Biochemist: Which surface of the target does this nanobody cover? The target is an HDOD domain-containing protein from Oxalobacteraceae.

Target sequence: MKTIRIPPRPSLLADVQQELSARDPDPRKLAKIIAHDVSLAASLMKLTNSSFFGLRLKASSVEHAVDLLGLNQCSLLLTGIIARQTISQGGASMARFWDFSTKRAQAMAYLARQMRACPTDLAHTFGLFCDIGVPLLMEKFPDYSKSMEKASRDFINSITDLEDLRFNANHAAVGSLLARTWGLPNEVSLAILLQHDYRSLQDRATEDSVRTLIALSLLAEYAIHKYHGEDVFAEWEKGGDIACHFLGLSQHEVEDRFEELHEMFNSTN

Starting nanobody: QVQLQESGGGLVQPGGSLRLSCAASGTTLSRYFVGWYRQAPGKERELVASIYVNGFAFYAESVEGRFTISRDNVKNTLYLQMNSLKPEDTAMYYCRDELRDSWGQGTQVTVSS

A model of the two together, with the target as the first chain:
């Protein structure tokens, strides 16, 4: 029987979720939990004040950031930050993994806000978290990274179908299970599961919020690939037209959003 | 639409074994993860083990090597073989179909000297 370890829900995340579920949630107690962890506090402040979120006021403290974001939105963003702190590094490629995932989260937050497509915090957390199954599979399977490089260049077959054939597991399924066990919203878990099933964008039985996350993620990933000078992205060839149709975007509008994102990526450096 | 019924719990001495069953009815177990969670008094529910449709399984560190999850897609049933039981395994055990977000009503496991 093939097994993978799922890291337990971090106690810090459980504390945040417990406060949110209290009868009368207290923003000051949440701010105390966050402030007790210097790295978490710094990450939240940086995220709250990021141009990708576009908030009118800059947060001056952790308590101010919680007030600006709201308790539910803050809790969801904290989930992504804590996940990054918690998931063990699987080797030298983890820096590249988190760099790409951070850019995807930023791009999704911007796109969600600009288009009023879904809540900004939901988009950011999905963008950061949606590939979390990758480091878990890298830890289990020594040849995973090489196999995934090959699968990412396949213009015909689903990445997750190729993974299932080789490993009897795929990063979308594993990541979706982790998201569910850590208490993320059902729409996030389902969107992670379906992220490479572009037919779901045409399926009215799939919730609009789930389809929106999938479509925005594909758009964000394409923008990042173009930013790095990569002319061809196999997932865009498989799902790009369907995603644009779902979002109601012309090619001109896509190009405009990419120019805006690329300027924002340049300015954050 | 899927109804889940757990059975096989009971009182057992430390070091003993139990086998839990979860029968699904109404429809088949999903082609995704189905698993066992447990909730001890005063604690939140926690994942114990989960199994994918093709037999790929996850285990919590606290039970790895002692518990074995399995599914019989023909009988539409999920199992948990629990060996080398410890007092800290005492909890209500729940079956869950992750895709359908469906829970059983639970079966009590009590490990006491």
């Amino acid at each position: 029987m093939k097994t993978i370890r799922i890291p337990p829900r971090p106690s810090l995340l459980a504390d945040v979720q417990q406060e949110l579920s209290a009868r009368d949630p207290d923003p000051r107690k949440l701010a105390k939990i966050i402030a007790h962890d210097v790295s978490l506090a710094a990450s939240l402040m940086k995220l709250t004040n990021s141009s990708f979120f576009g908030l009118r006021l800059k947060a001056s403290s952790v308590e101010h950031a919680v007030d600006l974001l709201g308790l539910n939105q803050c809790s969801l963003l904290l989930t992504g930050i804590i996940a990054r702190q918690t998931i063990s590094q699987g080797g030298a490629s983890m820096a590249r993994f988190w760099d790409f995932s951070t850019k995807r989260a930023q791009a999704m937050a911007y796109l969600a806000r600009q288009m009023r497509a879904c809540p900004t915090d939901l988009a950011h957390t999905f963008g950061l978290f949606c590939d979390i199954g990758v480091p878990l599979l890298m830890e289990k399977f020594p040849d995973y990274s090489k196999s995934m490089e090959k699968a990412s260049r396949d213009f015909i077959n689903s990445i997750t179908d190729l993974e299932d054939l080789r490993f009897n597991a795929n990063h979308a399924a594993v990541g979706s299970l982790l998201a569910r066990t850590w208490g993320l919203p059902n729409e996030v878990s389902l969107a992670i599961l379906l992220q490479h099933d572009y037919r779901s964008l045409q399926d009215r039985a799939t919730e609009d919020s789930v389809r929106t996350l999938i479509a925005l993620s594909l758009l964000a990933e394409y923008a990042i690939h173009k930013y790095h000078g990569e002319d061809v992205f196999a997932e865009w060839e498989k799902g790009g037209d369907i995603a644009c149709h779902f979002l109601g975007l012309s090619q001109h509008e896509v190009e405009d959003r990419f120019e805006e994102l690329h300027e924002m990526f340049n300015s954050t450096n | 639409q899927v109804q889940l019924q757990e059975s096989g719990g009971g009182l057992v001495q430390p070091g003993g074994s139990l086998r839990l069953s979860c029968a699904a009815s109404g429809t088949t177990l999903s082609r995704y993860f189905v698993g066992w969670y447990r909730q001890a008094p005063g604690k939140e529910r926690e994942l114990v083990a989960s199994i994918y449709v093709n037999g790929f399984a996850f285990y919590a560190e606290s039970v790895e090597g002692r518990f074995t999850i399995s599914r019989d897609n023909v009988k539409n049933t999920l199992y948990l073989q629990m060996n080398s039981l410890k007092p800290e395994d005492t909890a209500m055990y729940y079956c869950r179909d992750e895709l359908r977000d469906s829970w059983g009503q639970g079966t009590q496991v009590t490990v006491s000297s």

Structural biologist: It covers a short strand near the target's N-terminus and the neighbouring helices. All the complexes are modelled, so structures and binding outcomes alike are predictions, not measurements. Numbering runs sequentially along each chain, and each nanobody mutant is compared with its parent, the best design so far.

Biochemist: Does combining Phe33Val, Tyr52Phe and Phe56Leu make the binder less effective?

Structural biologist: Yes, far less, by prediction. In the parent, Phe33 in CDR1 and Tyr52 in CDR2 meet target Ala173, while Phe56 in CDR2 lies along the target's strand. The mutant cannot be placed reliably, and no single change can be blamed.

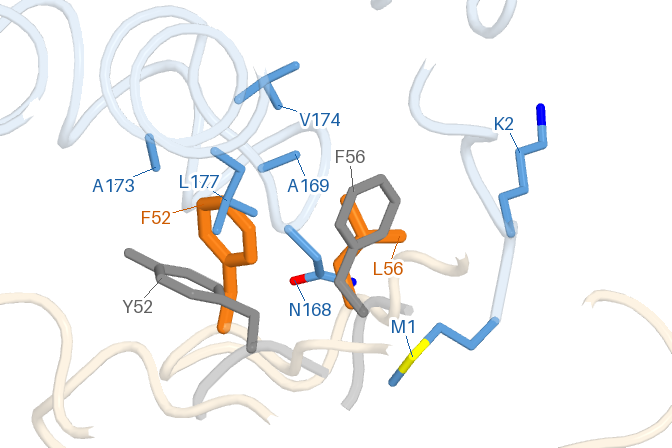
Phe56Leu and Tyr52Phe near target Lys2, Ala169 and Ala173, with old side chains gray, new ones orange and target residues blue. The close-ups each come from a single predicted structure, whose polar contacts are dashed; the description keeps to bonds found in a majority of the models.

Biochemist: True or false: Tyr32Asn, Tyr52Leu and Ala57Arg together would boost affinity.

Structural biologist: False; predicted affinity goes down. The parent's Tyr32, in CDR1, hydrogen-bonds to target Ser176 and the Leu177 backbone, and its Ala57, in CDR2, pairs backbone to backbone with the target's strand. The mutant's position is too uncertain to say what survives.

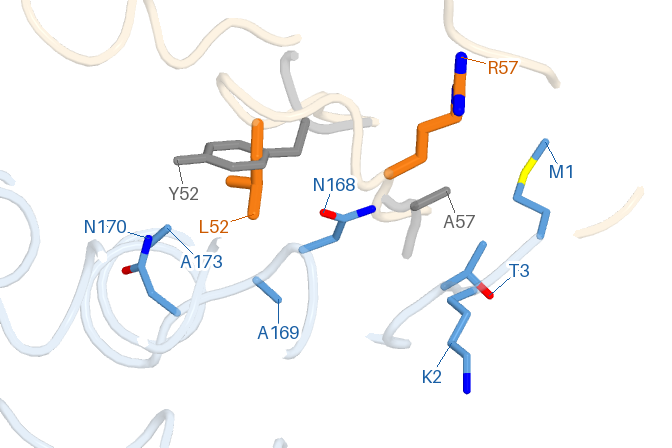
Tyr52Leu and Ala57Arg near target Met1, Lys2 and Ala173.

Biochemist: Help me understand how Tyr32Arg with Tyr59Ile affects recognition.

Structural biologist: Modelled recognition improves, making this the parent. Arg32 has no lasting target contact. In CDR2, Tyr59 rests against target Met1 and Thr3, whereas Ile59 forms backbone hydrogen bonds with target Ile4 and Ile6. Isoleucine favors extended backbones, so better strand pairing may contribute, though neither change is isolated. Framework Tyr37 also gains a hydrogen bond to target Arg180, while the binder's Glu98 backbone loses one.

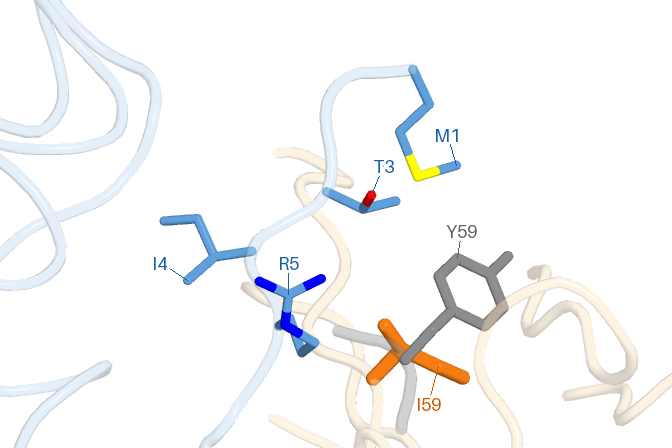
Tyr59Ile beside target Met1, Thr3, Ile4 and Arg5.

Biochemist: How does Ser50Leu with Phe58Leu stack up against the parent?

Structural biologist: Far behind in predicted binding. Both original CDR2 residues touch target Leu177, and Phe58 also reaches target Ile4, Ile6 and Val174. No dependable complex emerges; crowding at position 50 or losing the ring that spans strand and helix could be responsible.

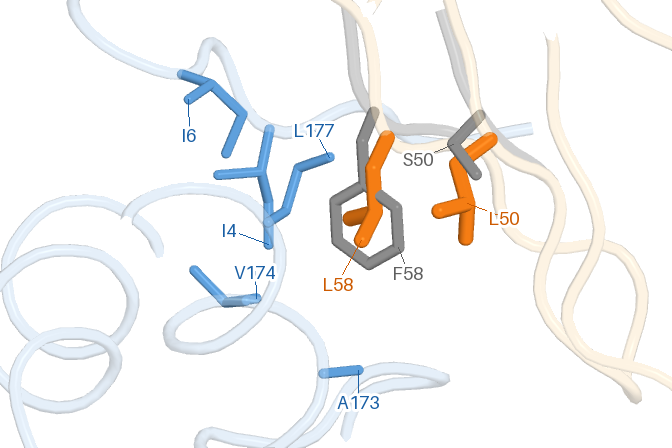
Ser50Leu and Phe58Leu near target Ile4, Ile6, Val174 and Leu177.

Biochemist: Tell me whether Phe33Tyr affects binding.

Structural biologist: It seems to: predicted binding weakens sharply. Phe33 sits against target Ala173, Leu177 and Leu193. The mutant has no trustworthy placement, but I infer that this nonpolar patch accommodates an added hydroxyl poorly.

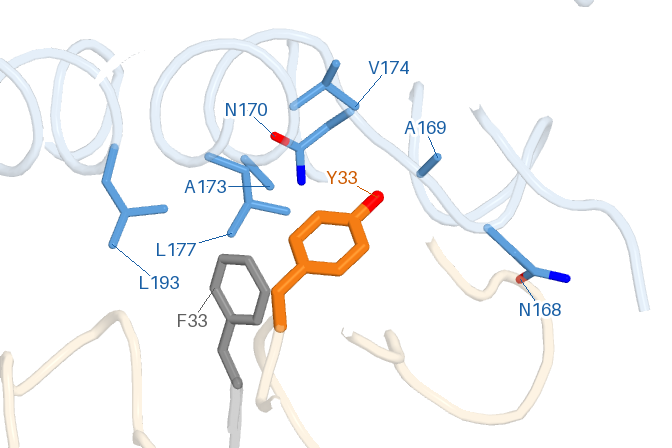
Phe33Tyr near target Ala173, Leu177 and Leu193.

Biochemist: Does Ser50Gly with Gly55Asn render the binder less effective?

Structural biologist: Yes, much less, in the model. Gly50 gives up serine's contact with target Leu177, and Asn55 only grazes target Met1. Gly55 has no steady target contact, but exchanging glycines alters backbone freedom, so either change might disturb CDR2's shape.

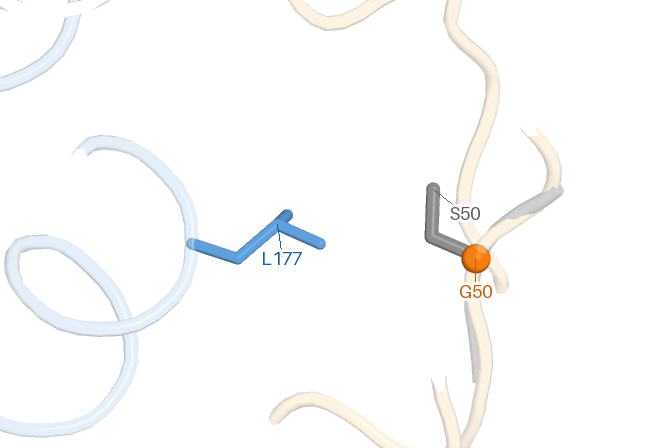
Ser50Gly beside target Leu177.

Biochemist: True or false: Arg96Ser would raise affinity.

Structural biologist: False; computed affinity falls steeply, with no convincing bound arrangement. Arg96 in CDR3 lies near target Arg180, so removing a like charge might be expected to help. The contacts don't explain this result.

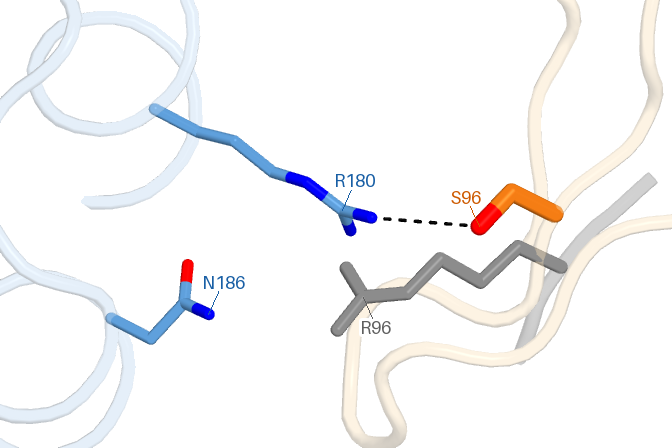
Arg96Ser near target Arg180 and Asn186.

Biochemist: I wonder what Phe33Pro with Gly55Ala does to recognition.

Structural biologist: Predicted recognition suffers greatly. Proline removes the ring covering the target's nonpolar helical patch, and both changes restrict the backbone. Either effect could matter, but the mutant's contacts are unresolved.

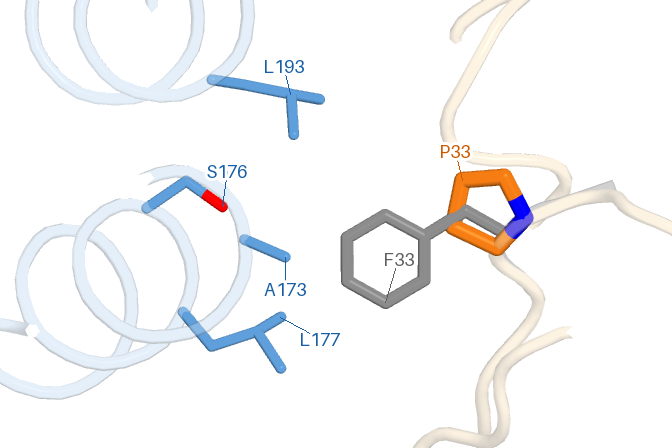
Phe33Pro, laid onto the parent's pose, near target Ala173, Leu177 and Leu193.

Biochemist: How does Phe56Tyr compare with the parent?

Structural biologist: Behind it in predicted binding. Both rings lie against target Lys2, Thr3 and Ile4, but tyrosine loses target Phe141, Asn168 and Ala169. Its hydroxyl may shift the ring away from that side of the site.

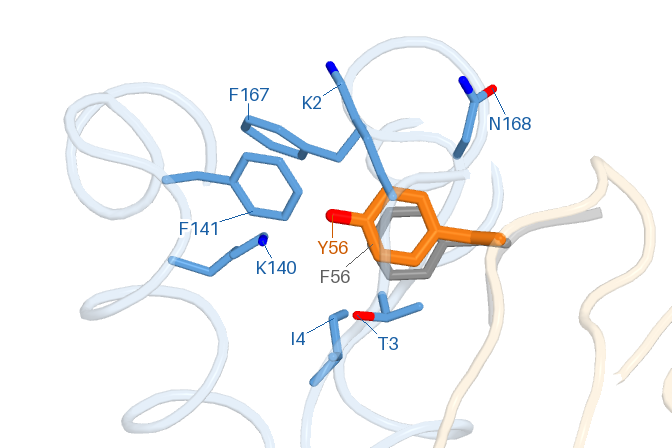
Phe56Tyr near target Lys2, Ile4, Phe141 and Asn168.

Biochemist: Tell me whether Ser50Trp with Phe56Tyr alters binding.

Structural biologist: It appears to: modelled binding weakens greatly, leaving no reliable placement. Since Phe56Tyr alone costs less, tryptophan probably adds harm, perhaps by crowding the spot where serine meets target Leu177.

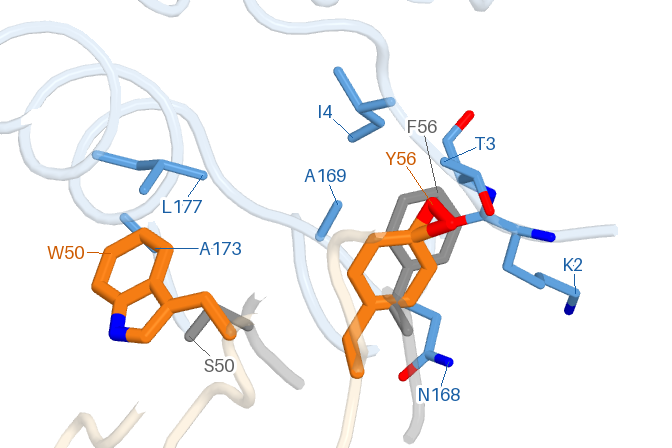
Ser50Trp and Phe56Tyr near target Ile4, Ala169 and Leu177.

Biochemist: Do Phe56Met, Ala57Lys and Leu99Asn make the binder less effective?

Structural biologist: No, it is predicted to be more effective, and all three carry forward. Flexible, nonpolar Met56 retains target Lys2, Ile4, Asn168 and Ala169, though not Thr3 or Phe141. Lys57 leans on target Thr3 and keeps the backbone pairing with Ile4, but not Lys2. In CDR3, Leu99 rests on target Leu193 and Leu194, which Asn99 merely brushes. Binder Tyr37 loses its hydrogen bond to target Arg180. These contacts don't readily explain the gain, and no change earns individual credit.

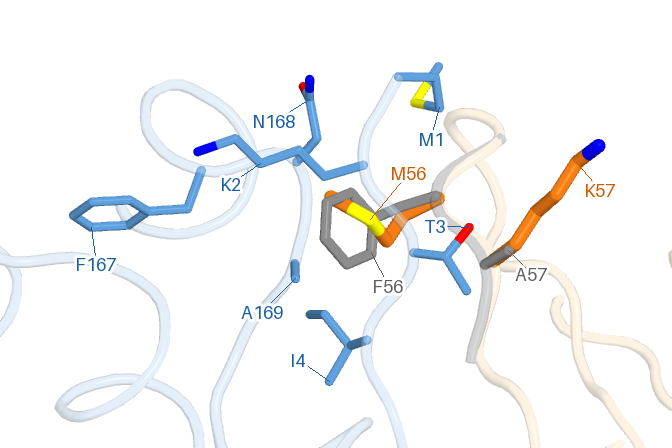
Phe56Met and Ala57Lys near target Lys2, Thr3, Ile4 and Asn168.

Biochemist: True or false: Tyr52Phe alone would boost affinity.

Structural biologist: True, predicted affinity goes up, and this becomes the parent. Tyr52 hydrogen-bonds to target Asp164 and Asn170. Without the hydroxyl, the ring settles among target Ile4, Ala169, Ala173, Val174 and Leu177, and that burial probably outweighs the lost bonds. Binder Asn54 gains a hydrogen bond to the target's Asp164 backbone, while binder Phe58 leaves target Ile4. The first mutant also contains Tyr52Phe, so its poor showing likely reflects the accompanying changes or the different parent.

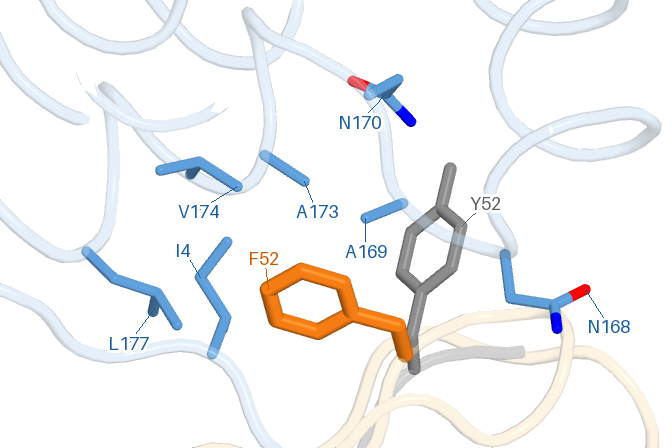
Tyr52Phe among target Ile4, Ala169, Ala173, Val174 and Leu177.

Biochemist: Where does Lys57Leu with Phe58Tyr stand against the parent?

Structural biologist: Roughly level in predicted binding, so the parent stays. Leu57 keeps lysine's contact with target Met1 and its backbone bonds to target Lys2 and Ile4. Tyr58, like phenylalanine, touches target Ile6 and Leu177, suggesting room for a hydroxyl here.

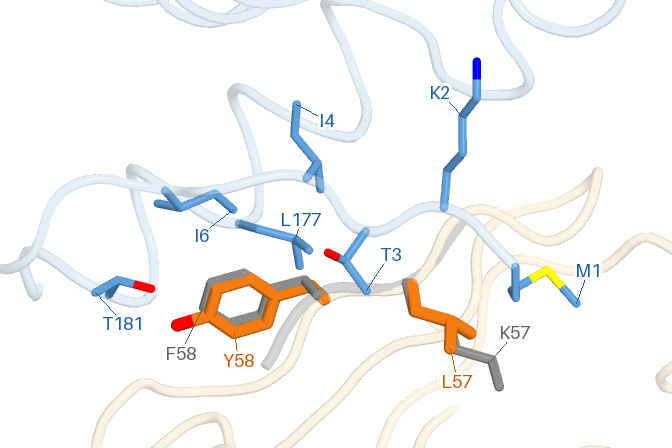
Lys57Leu and Phe58Tyr near target Met1, Ile4, Ile6 and Leu177.

Biochemist: Tell me whether Lys57Leu by itself affects binding.

Structural biologist: Not noticeably in the prediction, and it is not kept. Its contacts match lysine's, although binder Ser50 slips off target Leu177. Position 57 seems to work mainly through its backbone, which either residue supplies.

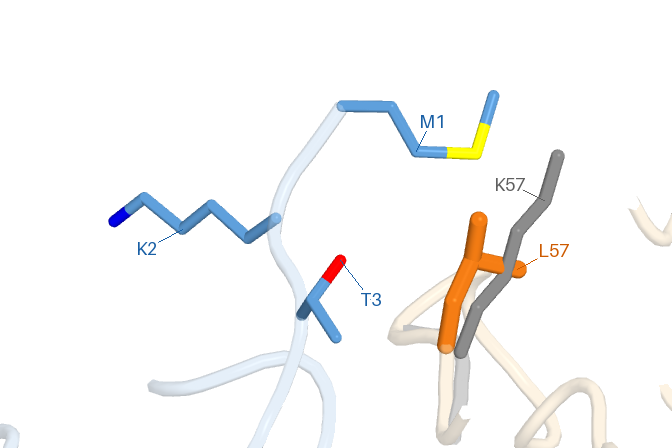
Lys57Leu beside target Met1, Lys2 and Thr3.

Biochemist: Which design is best overall?

Structural biologist: The one carrying Tyr32Arg, Tyr52Phe, Phe56Met, Ala57Lys, Tyr59Ile and Leu99Asn. It is predicted to bind far better than the start, with a confidently modelled interface.

Its sequence: QVQLQESGGGLVQPGGSLRLSCAASGTTLSRRFVGWYRQAPGKERELVASIFVNGMKFIAESVEGRFTISRDNVKNTLYLQMNSLKPEDTAMYYCRDENRDSWGQGTQVTVSS

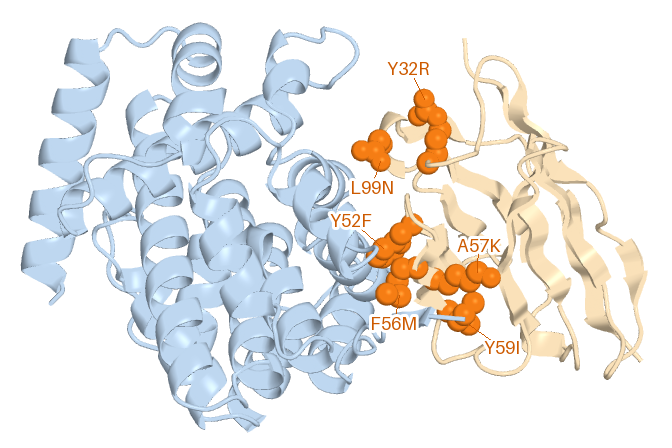
The whole final complex, with the target pale blue, the binder pale orange and side chains that differ from the start as orange spheres.

Biochemist: What does this target want from a binder?

Structural biologist: The predictions favor a CDR2 backbone that pairs with the target's N-terminal strand around binder position 57, where lysine or leucine serves, plus phenylalanines at binder positions 33 and 52 covering target Ala173 and Leu177. Binder position 58 accepts phenylalanine or tyrosine, while 56 suits a nonpolar side chain such as methionine or phenylalanine. Around this core, binder Glu44 and Glu98 form salt bridges with target Arg9 and Arg180 respectively, though no mutant tests them.

In the binder, the predictions argue against tyrosine at 33, 52 or 56, and against trading Arg96 for serine. They also favor keeping Ser50 and Gly55, although that evidence comes only from combined changes.